The starting design is an antibody Fv docked against a DUF6883 domain-containing protein from Dethiosulfovibrio. Its heavy chain (HC) grips a pair of strands and the turn joining them, while its light chain (LC) reaches from that turn to a neighbouring helix. Every structure and outcome here comes from prediction, and nothing has been measured in an assay.

Target sequence: MASLNNLTIEIPEAKIFRYALNEQHPSGKHKAFVFESVLGFNSSNGDKLIEKIKAAVLQNVDRLTEKGRTPDGSLRYELILEIEGENGRVAKVLTAWQKIGSTLRLVTIHVCKNR

Starting design: VH: QVQLQQPGAELVKPGASVKLSCKASGYTFEEFAMHWVKQRPGRGLEWIGRIAPEYGTAKYNEKFKSKATLTVDKPSSTAYMQLSSLTSEDSAVYYCARYSGQRNGQLAYWGQGTTLTVSS VL: QAVVTQESALTTSPGETVTLTCRSSTGAVTTANNANWVQEKPDHLFTGLIGGTSSRFPGVPARFSGSLIGDKAALTITGAQTEDEAIYFCALRYIGHWVFGGGTKLTVL

The two are predicted to dock like this:
């Protein structure tokens, strides 16, 4: 927790464009459908989603929740962010991270259900 | 059709508080953030903040954090903005506004505005 | 906090092309600023024209176009008409908030 105040946020483009917003991904296409239908994000505006997540995690570092370790031994964190989409809708987005030194690297995202 | 209805005018005394309303119709109220904007003659427009009706959570322009409080009433599809400790600087037209729903970040739908006059 | 600057007034004639600009005090305007253009006609009638730098709201005439020109956002009216006489505000998005310009009064003579 104390080591979280000097973080570099890394969001690999593949996690966003090749998976979470990829309508053709065999296992990720349902995430892509939800991101578009709920928040209006798709591959054409995915850079704005990256910007929103980076800003929101930096503003909410105190709410990062430790969730054990990845198989390579890195600490895992989760943070639920309230994201306003480019269409004007607002939804909660779960973001999962691994900590590698002073870098918090995105593992996955999905829109939370309203239950 | 998306409609945002606001009272035309409010007259209040300095030091009082006022609660301005914005009644939404023509869409599912909880699905879209509601934005609030201040207009003073010759001073352009100022973004006050927005509220997410589903969660009741608001974000504010830092200039307005101690002045404005945004709330909603989901059953009546109505957004509210309370302005506290009123002074003559608060005399303005106040608008509610909503995004178009397209993925382009457009403030497309505007209420007709409430003219607030703070006068002794 | 950022300041967004617009021309205070511009005059054009029917059929001419006019360009309104929108500058950010923090640097060059980019697509991240999500430039919006909003038209105000008499009696506080506000209509969104452009969002996301260049995307027209449905029903907005094709003579209105949005772009980035140099370090500014721009609204271009190609073939201005007398009903285009209005005040035009730009809005730029910054992290967590919007900042409006002071508005440009466009006169069409």
């Amino acid at each position: 927790m104390a080591s979280l105040n000097n973080l570099t946020i890394e969001i690999p483009e593949a996690k966003i464009f090749r998976y979470a917003l990829n309508e053709q991904h065999p296992s990720g296409k349902h995430k892509a459908f939800v991101f578009e239908s709920v928040l209006g994000f798709n591959s054409s505006n995915g850079d704005k989603l990256i910007e929103k997540i980076k800003a929101a995690v930096l503003q909410n570092v105190d709410r990062l929740t430790e969730k054990g370790r990845t198989p390579d031994g890195s600490l895992r964190y989760e943070l639920i962010l309230e994201i306003e989409g480019e269409n004007g809708r607002v939804a909660k987005v779960l973001t999962a991270w691994q900590k590698i030194g002073s870098t918090l690297r995105l593992v996955t995202i999905h829109v939370c259900k309203n239950r | 059709q998306v409609q945002l209805q606001q009272p035309g005018a409010e007259l209040v005394k300095p030091g009082a508080s006022v609660k301005l309303s914005c009644k939404a119709s023509g869409y599912t109220f909880e699905e879209f953030a509601m934005h609030w904007v201040k207009q003073r003659p010759g001073r352009g427009l100022e973004w006050i903040g927005r509220i997410a009706p589903e969660y009741g959570t608001a974000k504010y322009n830092e200039k307005f954090k101690s002045k404005a409080t945004l709330t909603v009433d989901k059953p009546s599809s109505t957004a509210y903005m309370q302005l506290s400790s009123l002074t003559s600087e608060d005399s303005a037209v106040y608008y509610c506004a909503r995004y178009s729903g397209q993925r382009n970040g457009q403030l497309a739908y505007w209420g007709q505005g409430t003219t607030l006059t703070v006068s002794s | 906090q950022a300041v967004v600057t617009q021309e205070s007034a511009l005059t054009t004639s029917p059929g001419e092309t006019v360009t309104l600009t929108c500058r950010s005090s923090t640097g060059a305007v980019t697509t991240a600023n999500n430039a919006n253009w909003v038209q105000e006609k008499p009696d506080h009638l506000f209509t969104g024209l452009i969002g996301g730098t260049s995307s027209r709201f449905p029903g907005v005439p094709a003579r209105f176009s949005g772009s980035l020109i140099g370090d500014k956002a721009a609204l271009t009216i190609t073939g201005a008409q007398t009903e285009d006489e209005a005040i035009y505000f730009c809005a730029l998005r910054y992290i967590g908030h919007w900042v409006f310009g002071g508005g440009t009064k466009l006169t069409v003579l």

Numbering runs sequentially along each chain, and residues without an HC or LC label belong to the target. HC Ala33, HC Gly101 and HC Gly105 make backbone-to-backbone hydrogen bonds with Gly88, Asn87 and Glu86, respectively. HC His35 and HC Arg50 hold Glu84, while LC Asn34 and LC Arg93 hold Glu86. Each variant is compared with the parent sequence, the best design up to that point.

The first variant is HC Glu54Pro + HC Gly101Tyr. The CDR-H2 glutamate hydrogen-bonds to Asn114, and the CDR-H3 glycine pairs with the backbone of Asn87. It comes out far behind in the prediction, with no reliable docking. Proline could distort its loop and tyrosine could crowd the turn, but the two effects cannot be separated.

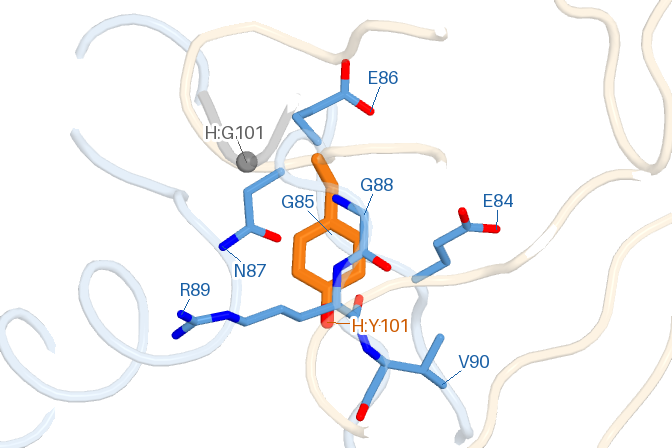
HC Gly101Tyr is overlaid on the parent's pose beside Glu84 to Val90, with the old side chain gray, the new one orange and target residues blue. The close-ups each come from a single predicted structure, whose polar contacts are dashed; a bond that most other predictions lack is treated as absent in the text.

HC Phe32Thr replaces a CDR-H1 ring that lies against Gly88 and Arg89. Predicted binding is essentially unchanged, and the parent stays. Threonine touches only Gly88, but HC Glu31 gains a backbone bond to Val90, and HC Ala33 and HC Tyr99 settle against Glu84. These small adjustments may offset the missing ring.

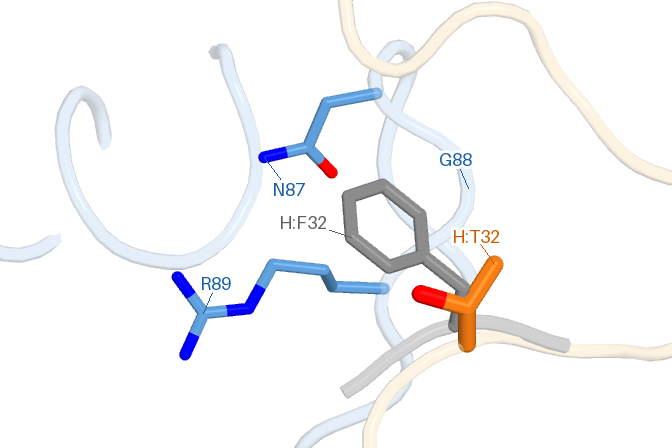
HC Phe32Thr is shown with Asn87, Gly88 and Arg89.

HC Tyr55Val alters a CDR-H2 residue that covers Glu82, Val90, Ala91 and Lys92 and hydrogen-bonds to Asn114 and the Lys92 backbone. The result is a much poorer predicted binder, whose position on the target is uncertain. Valine is probably too short to span this surface, and it has no hydroxyl to offer.

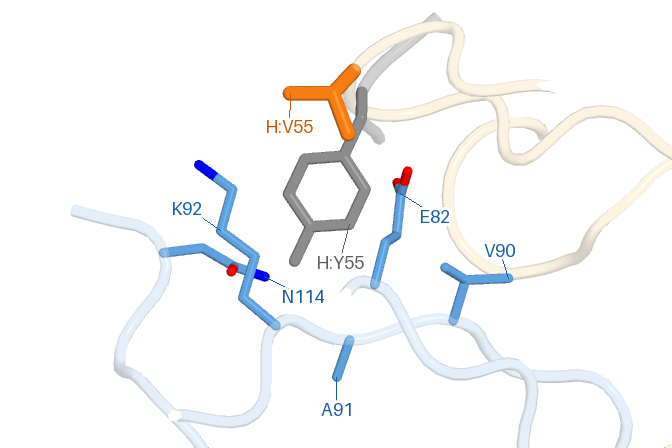
HC Tyr55Val is shown with Glu82, Val90, Ala91, Lys92 and Asn114.

HC Tyr55Trp puts a larger ring on that same patch of strand. This swap is expected to hurt, though less severely. Tryptophan covers the same residues but makes neither hydrogen bond, and LC Thr31 loses its backbone bond to Lys48. An aromatic face seems to sustain the docking, with tyrosine's shape and hydroxyl fitting better.

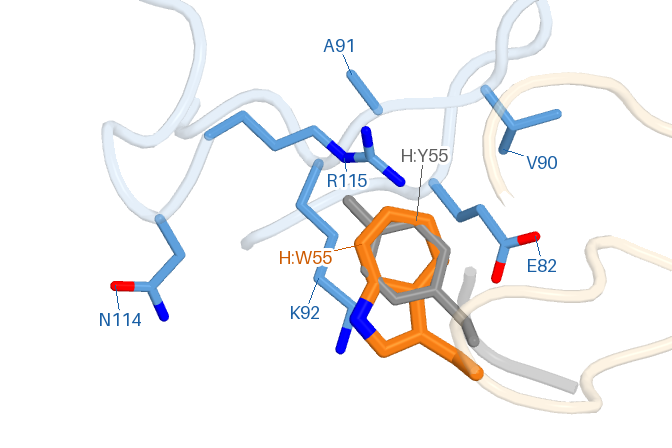
HC Tyr55Trp is shown with Glu82, Val90 to Lys92, Asn114 and Arg115.

In HC Glu31Gln + HC Ala52Val, the glutamate starts in a salt bridge with Arg89 and the alanine rests on Val90. The pair falls far behind in the prediction and yields no dependable complex. A branched side chain may not fit where alanine meets Val90, although the lost charge could also contribute.

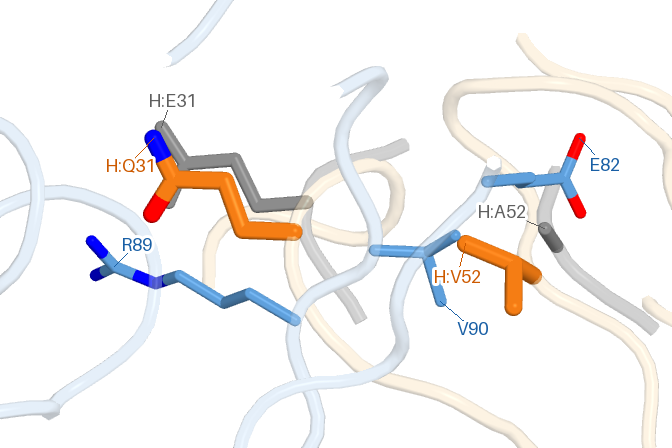
HC Glu31Gln + HC Ala52Val is overlaid on the parent's pose near Glu82, Arg89 and Val90.

HC Tyr99Ala removes the CDR-H3 ring lying along Glu86, Asn87 and Gly88. It is expected to hurt badly, and no convincing binding mode remains. The ring probably forms a wall for the target's turn that a methyl group cannot replace.

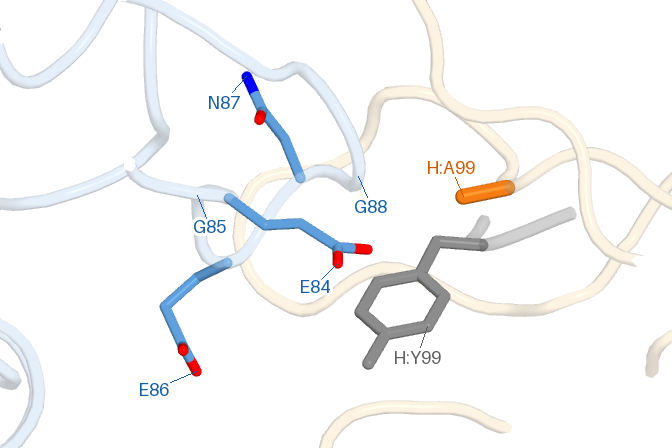
HC Tyr99Ala is shown with Glu84 to Gly88.

HC His35Tyr + HC Glu54Trp + HC Gly101His enlarges residues that bond to Glu84, Asn114 and the Asn87 backbone, respectively. This is a far poorer predicted binder, with no settled placement. Added bulk around the turn is a plausible cause, but no single swap can be blamed.

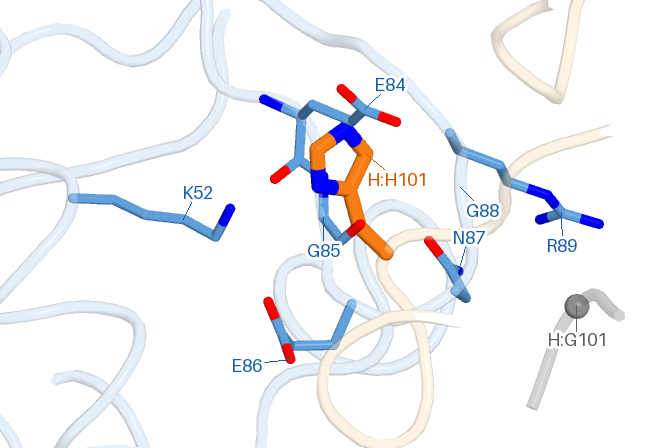
HC Gly101His is overlaid on the parent's pose near Lys52 and Glu84 to Arg89.

HC Gly101Met changes only the glycine paired with Asn87. It too lands far behind in the prediction, without a trustworthy pose. Since even a flexible side chain has this effect, the position probably needs glycine's small size or backbone freedom. That alone could account for both earlier variants that replaced it.

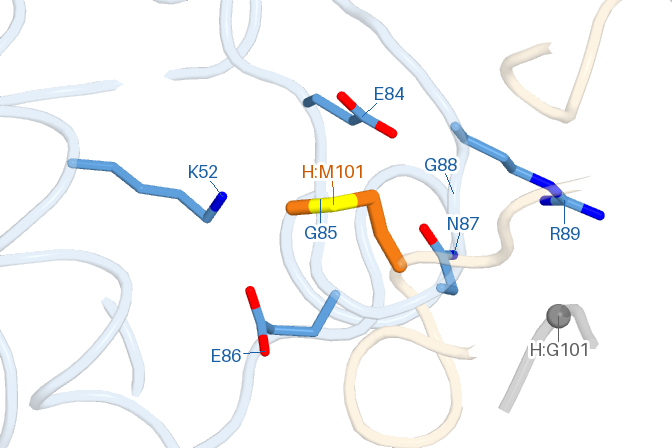
HC Gly101Met is overlaid on the parent's pose near Lys52 and Glu84 to Arg89.

HC Glu31Val trades the salt-bridge partner of Arg89 for a small hydrophobic residue. The variant comes out ahead in the prediction and becomes the parent sequence. The salt bridge is gone, and the valine backbone hydrogen-bonds to Val90. Valine favors extended conformations and may steady this strand-like pairing, though the same bond appeared with HC Phe32Thr for no net gain. The charge looks dispensable, which shifts suspicion for the earlier double swap toward HC Ala52Val.

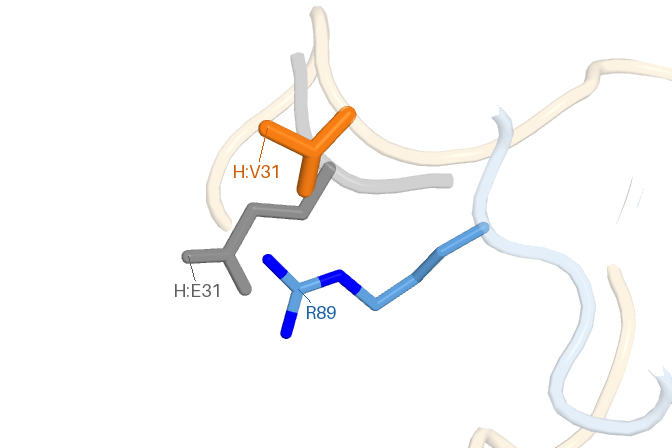
HC Glu31Val is shown with Arg89.

HC Glu30Asp + HC Asn104Phe changes a CDR-H1 residue with no lasting target contact and a CDR-H3 residue that only grazes Glu86. The combination is a better predicted binder and is carried forward. Neither new side chain adds contact, but HC Arg103 gains a backbone hydrogen bond to Asn45, while LC Arg93 gives up a salt bridge it had with Glu51 in the parent. A subtle reshaping of CDR-H3 is possible, but neither swap can claim the credit.

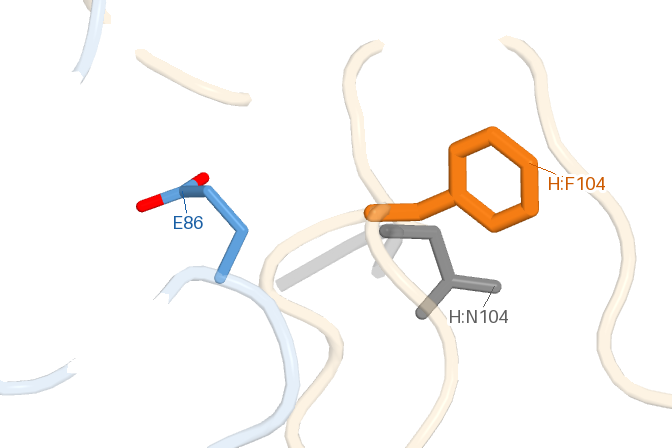
HC Asn104Phe is shown with Glu86.

HC Ala108Ser adds a hydroxyl at the base of CDR-H3, where alanine makes no regular contact with the target. The prediction puts it far behind, and the docking becomes unreliable. Target contacts do not explain this; the alanine may help support the loop.

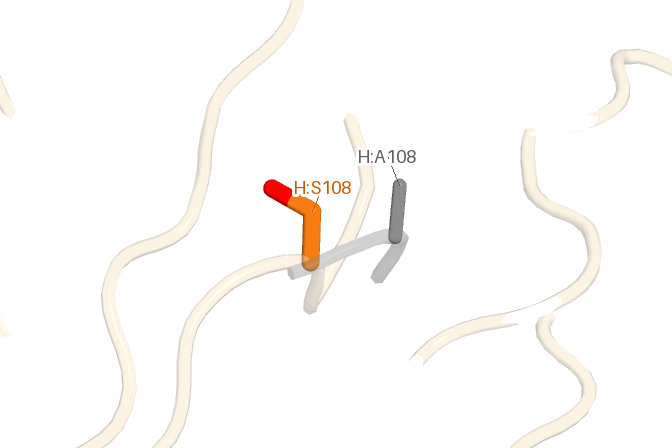
HC Ala108Ser is shown with no target residue close enough to draw.

Next is HC Gln106Arg + LC Ala32Leu + LC Phe57Gln. The glutamine brushes Glu86, the alanine just reaches Lys48 and Glu51, and the phenylalanine stays off the target. Together the swaps are expected to hurt greatly, leaving no credible complex. Such sparse contacts do not reveal which is responsible.

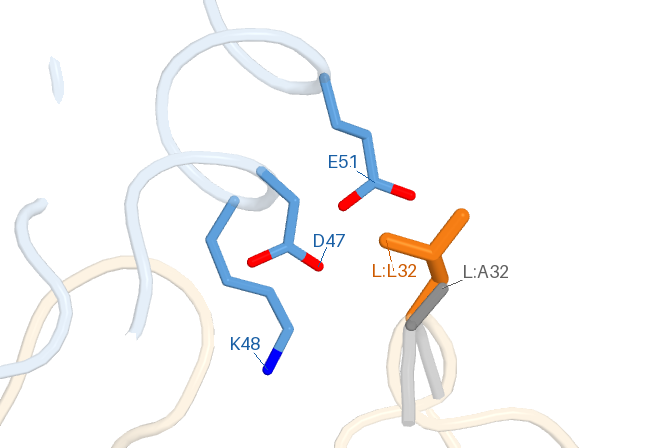
LC Ala32Leu is overlaid on the parent's pose near Asp47, Lys48 and Glu51.

HC Thr57Lys + HC Arg103Gln + LC Arg93Glu changes the charge at three sites. The threonine hydrogen-bonds to Glu82, and HC Arg103 now contacts Gly40, Ser44 and Asn45. LC Arg93 pairs with Glu86, despite the like charges of nearby Lys48 and Lys52. The variant is a much poorer predicted binder. The new lysine touches Glu82 without a hydrogen bond, while the glutamine bonds to Glu36, Asn42 and Asn45. LC Glu93 gains a salt bridge to Lys52 but sets a negative charge beside Glu86. That repulsion at the turn is a likely cost, though it is not tested alone.

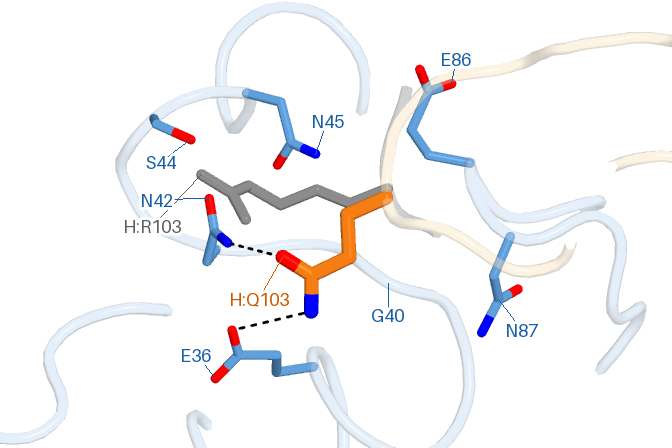
HC Arg103Gln is shown with Glu36, Gly40, Asn42, Ser44, Asn45, Glu86 and Asn87.

In HC Thr28Asn + LC Ala32Leu + LC Ile95Arg, the threonine has no stable target contact, the alanine skims Lys48 and Glu51, and the isoleucine skims Glu51 and Ala55. This set is expected to help and becomes the parent sequence. LC Leu32 lies against Asp47, Lys48 and Glu51, although LC Thr31 loses its bond to Lys48. The asparagine remains off the target and the arginine at its fringe. Leucine covering the aliphatic parts of the helix side chains is the most visible explanation, but it is not isolated. Its presence here suggests that HC Gln106Arg or LC Phe57Gln caused the earlier setback.

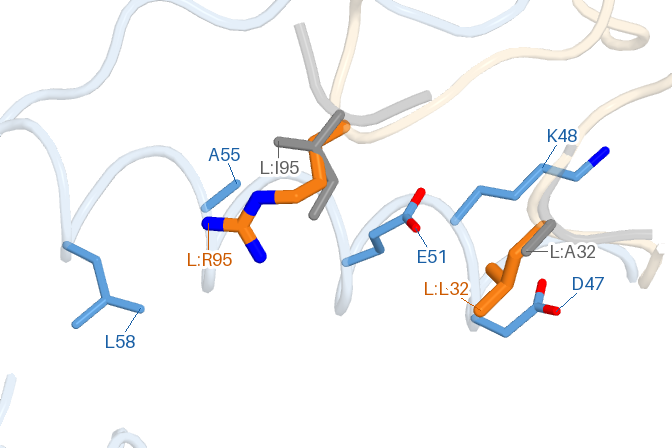
LC Ala32Leu + LC Ile95Arg is shown with Asp47, Lys48, Glu51, Ala55 and Leu58.

The best design overall therefore carries HC Thr28Asn + HC Glu30Asp + HC Glu31Val + HC Asn104Phe + LC Ala32Leu + LC Ile95Arg. It is a far better predicted binder than the start, with a confidently modelled interface.

Final design: VH: QVQLQQPGAELVKPGASVKLSCKASGYNFDVFAMHWVKQRPGRGLEWIGRIAPEYGTAKYNEKFKSKATLTVDKPSSTAYMQLSSLTSEDSAVYYCARYSGQRFGQLAYWGQGTTLTVSS VL: QAVVTQESALTTSPGETVTLTCRSSTGAVTTLNNANWVQEKPDHLFTGLIGGTSSRFPGVPARFSGSLIGDKAALTITGAQTEDEAIYFCALRYRGHWVFGGGTKLTVL

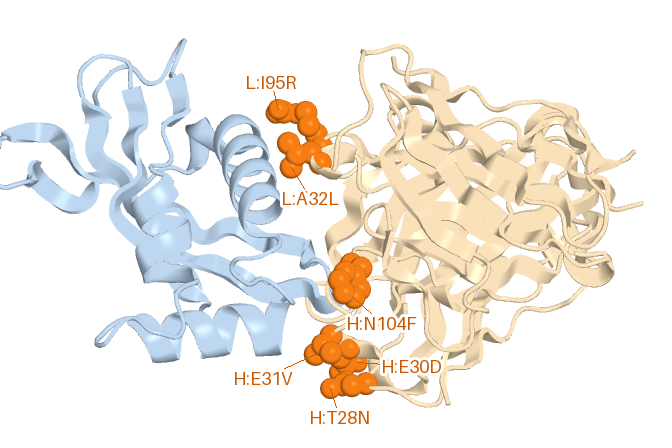
The whole final complex is shown with the target pale blue, the binder pale orange and side chains that differ from the start as orange spheres.

For this target, the predictions favor backbone pairing along Glu86 to Val90, with glycine at HC 101 and valine over glutamate at HC 31. They favor tyrosine at HC 99 against the turn and at HC 55 across the strands, where its packing persists in the final model even though its hydrogen bonds do not. HC 32 tolerates a smaller residue. The best model keeps hydrogen-bond donors and positive charges at the acidic turn: HC His35 and HC Arg50 for Glu84, LC Asn34 and LC Arg93 for Glu86. Improvements arise at the rim, possibly including leucine at LC 32 against the helix. The predictions argue against shrinking either tyrosine, giving HC 101 a side chain or putting serine at HC 108 and, less certainly, against bulk at HC 52 or negative charge facing Glu86.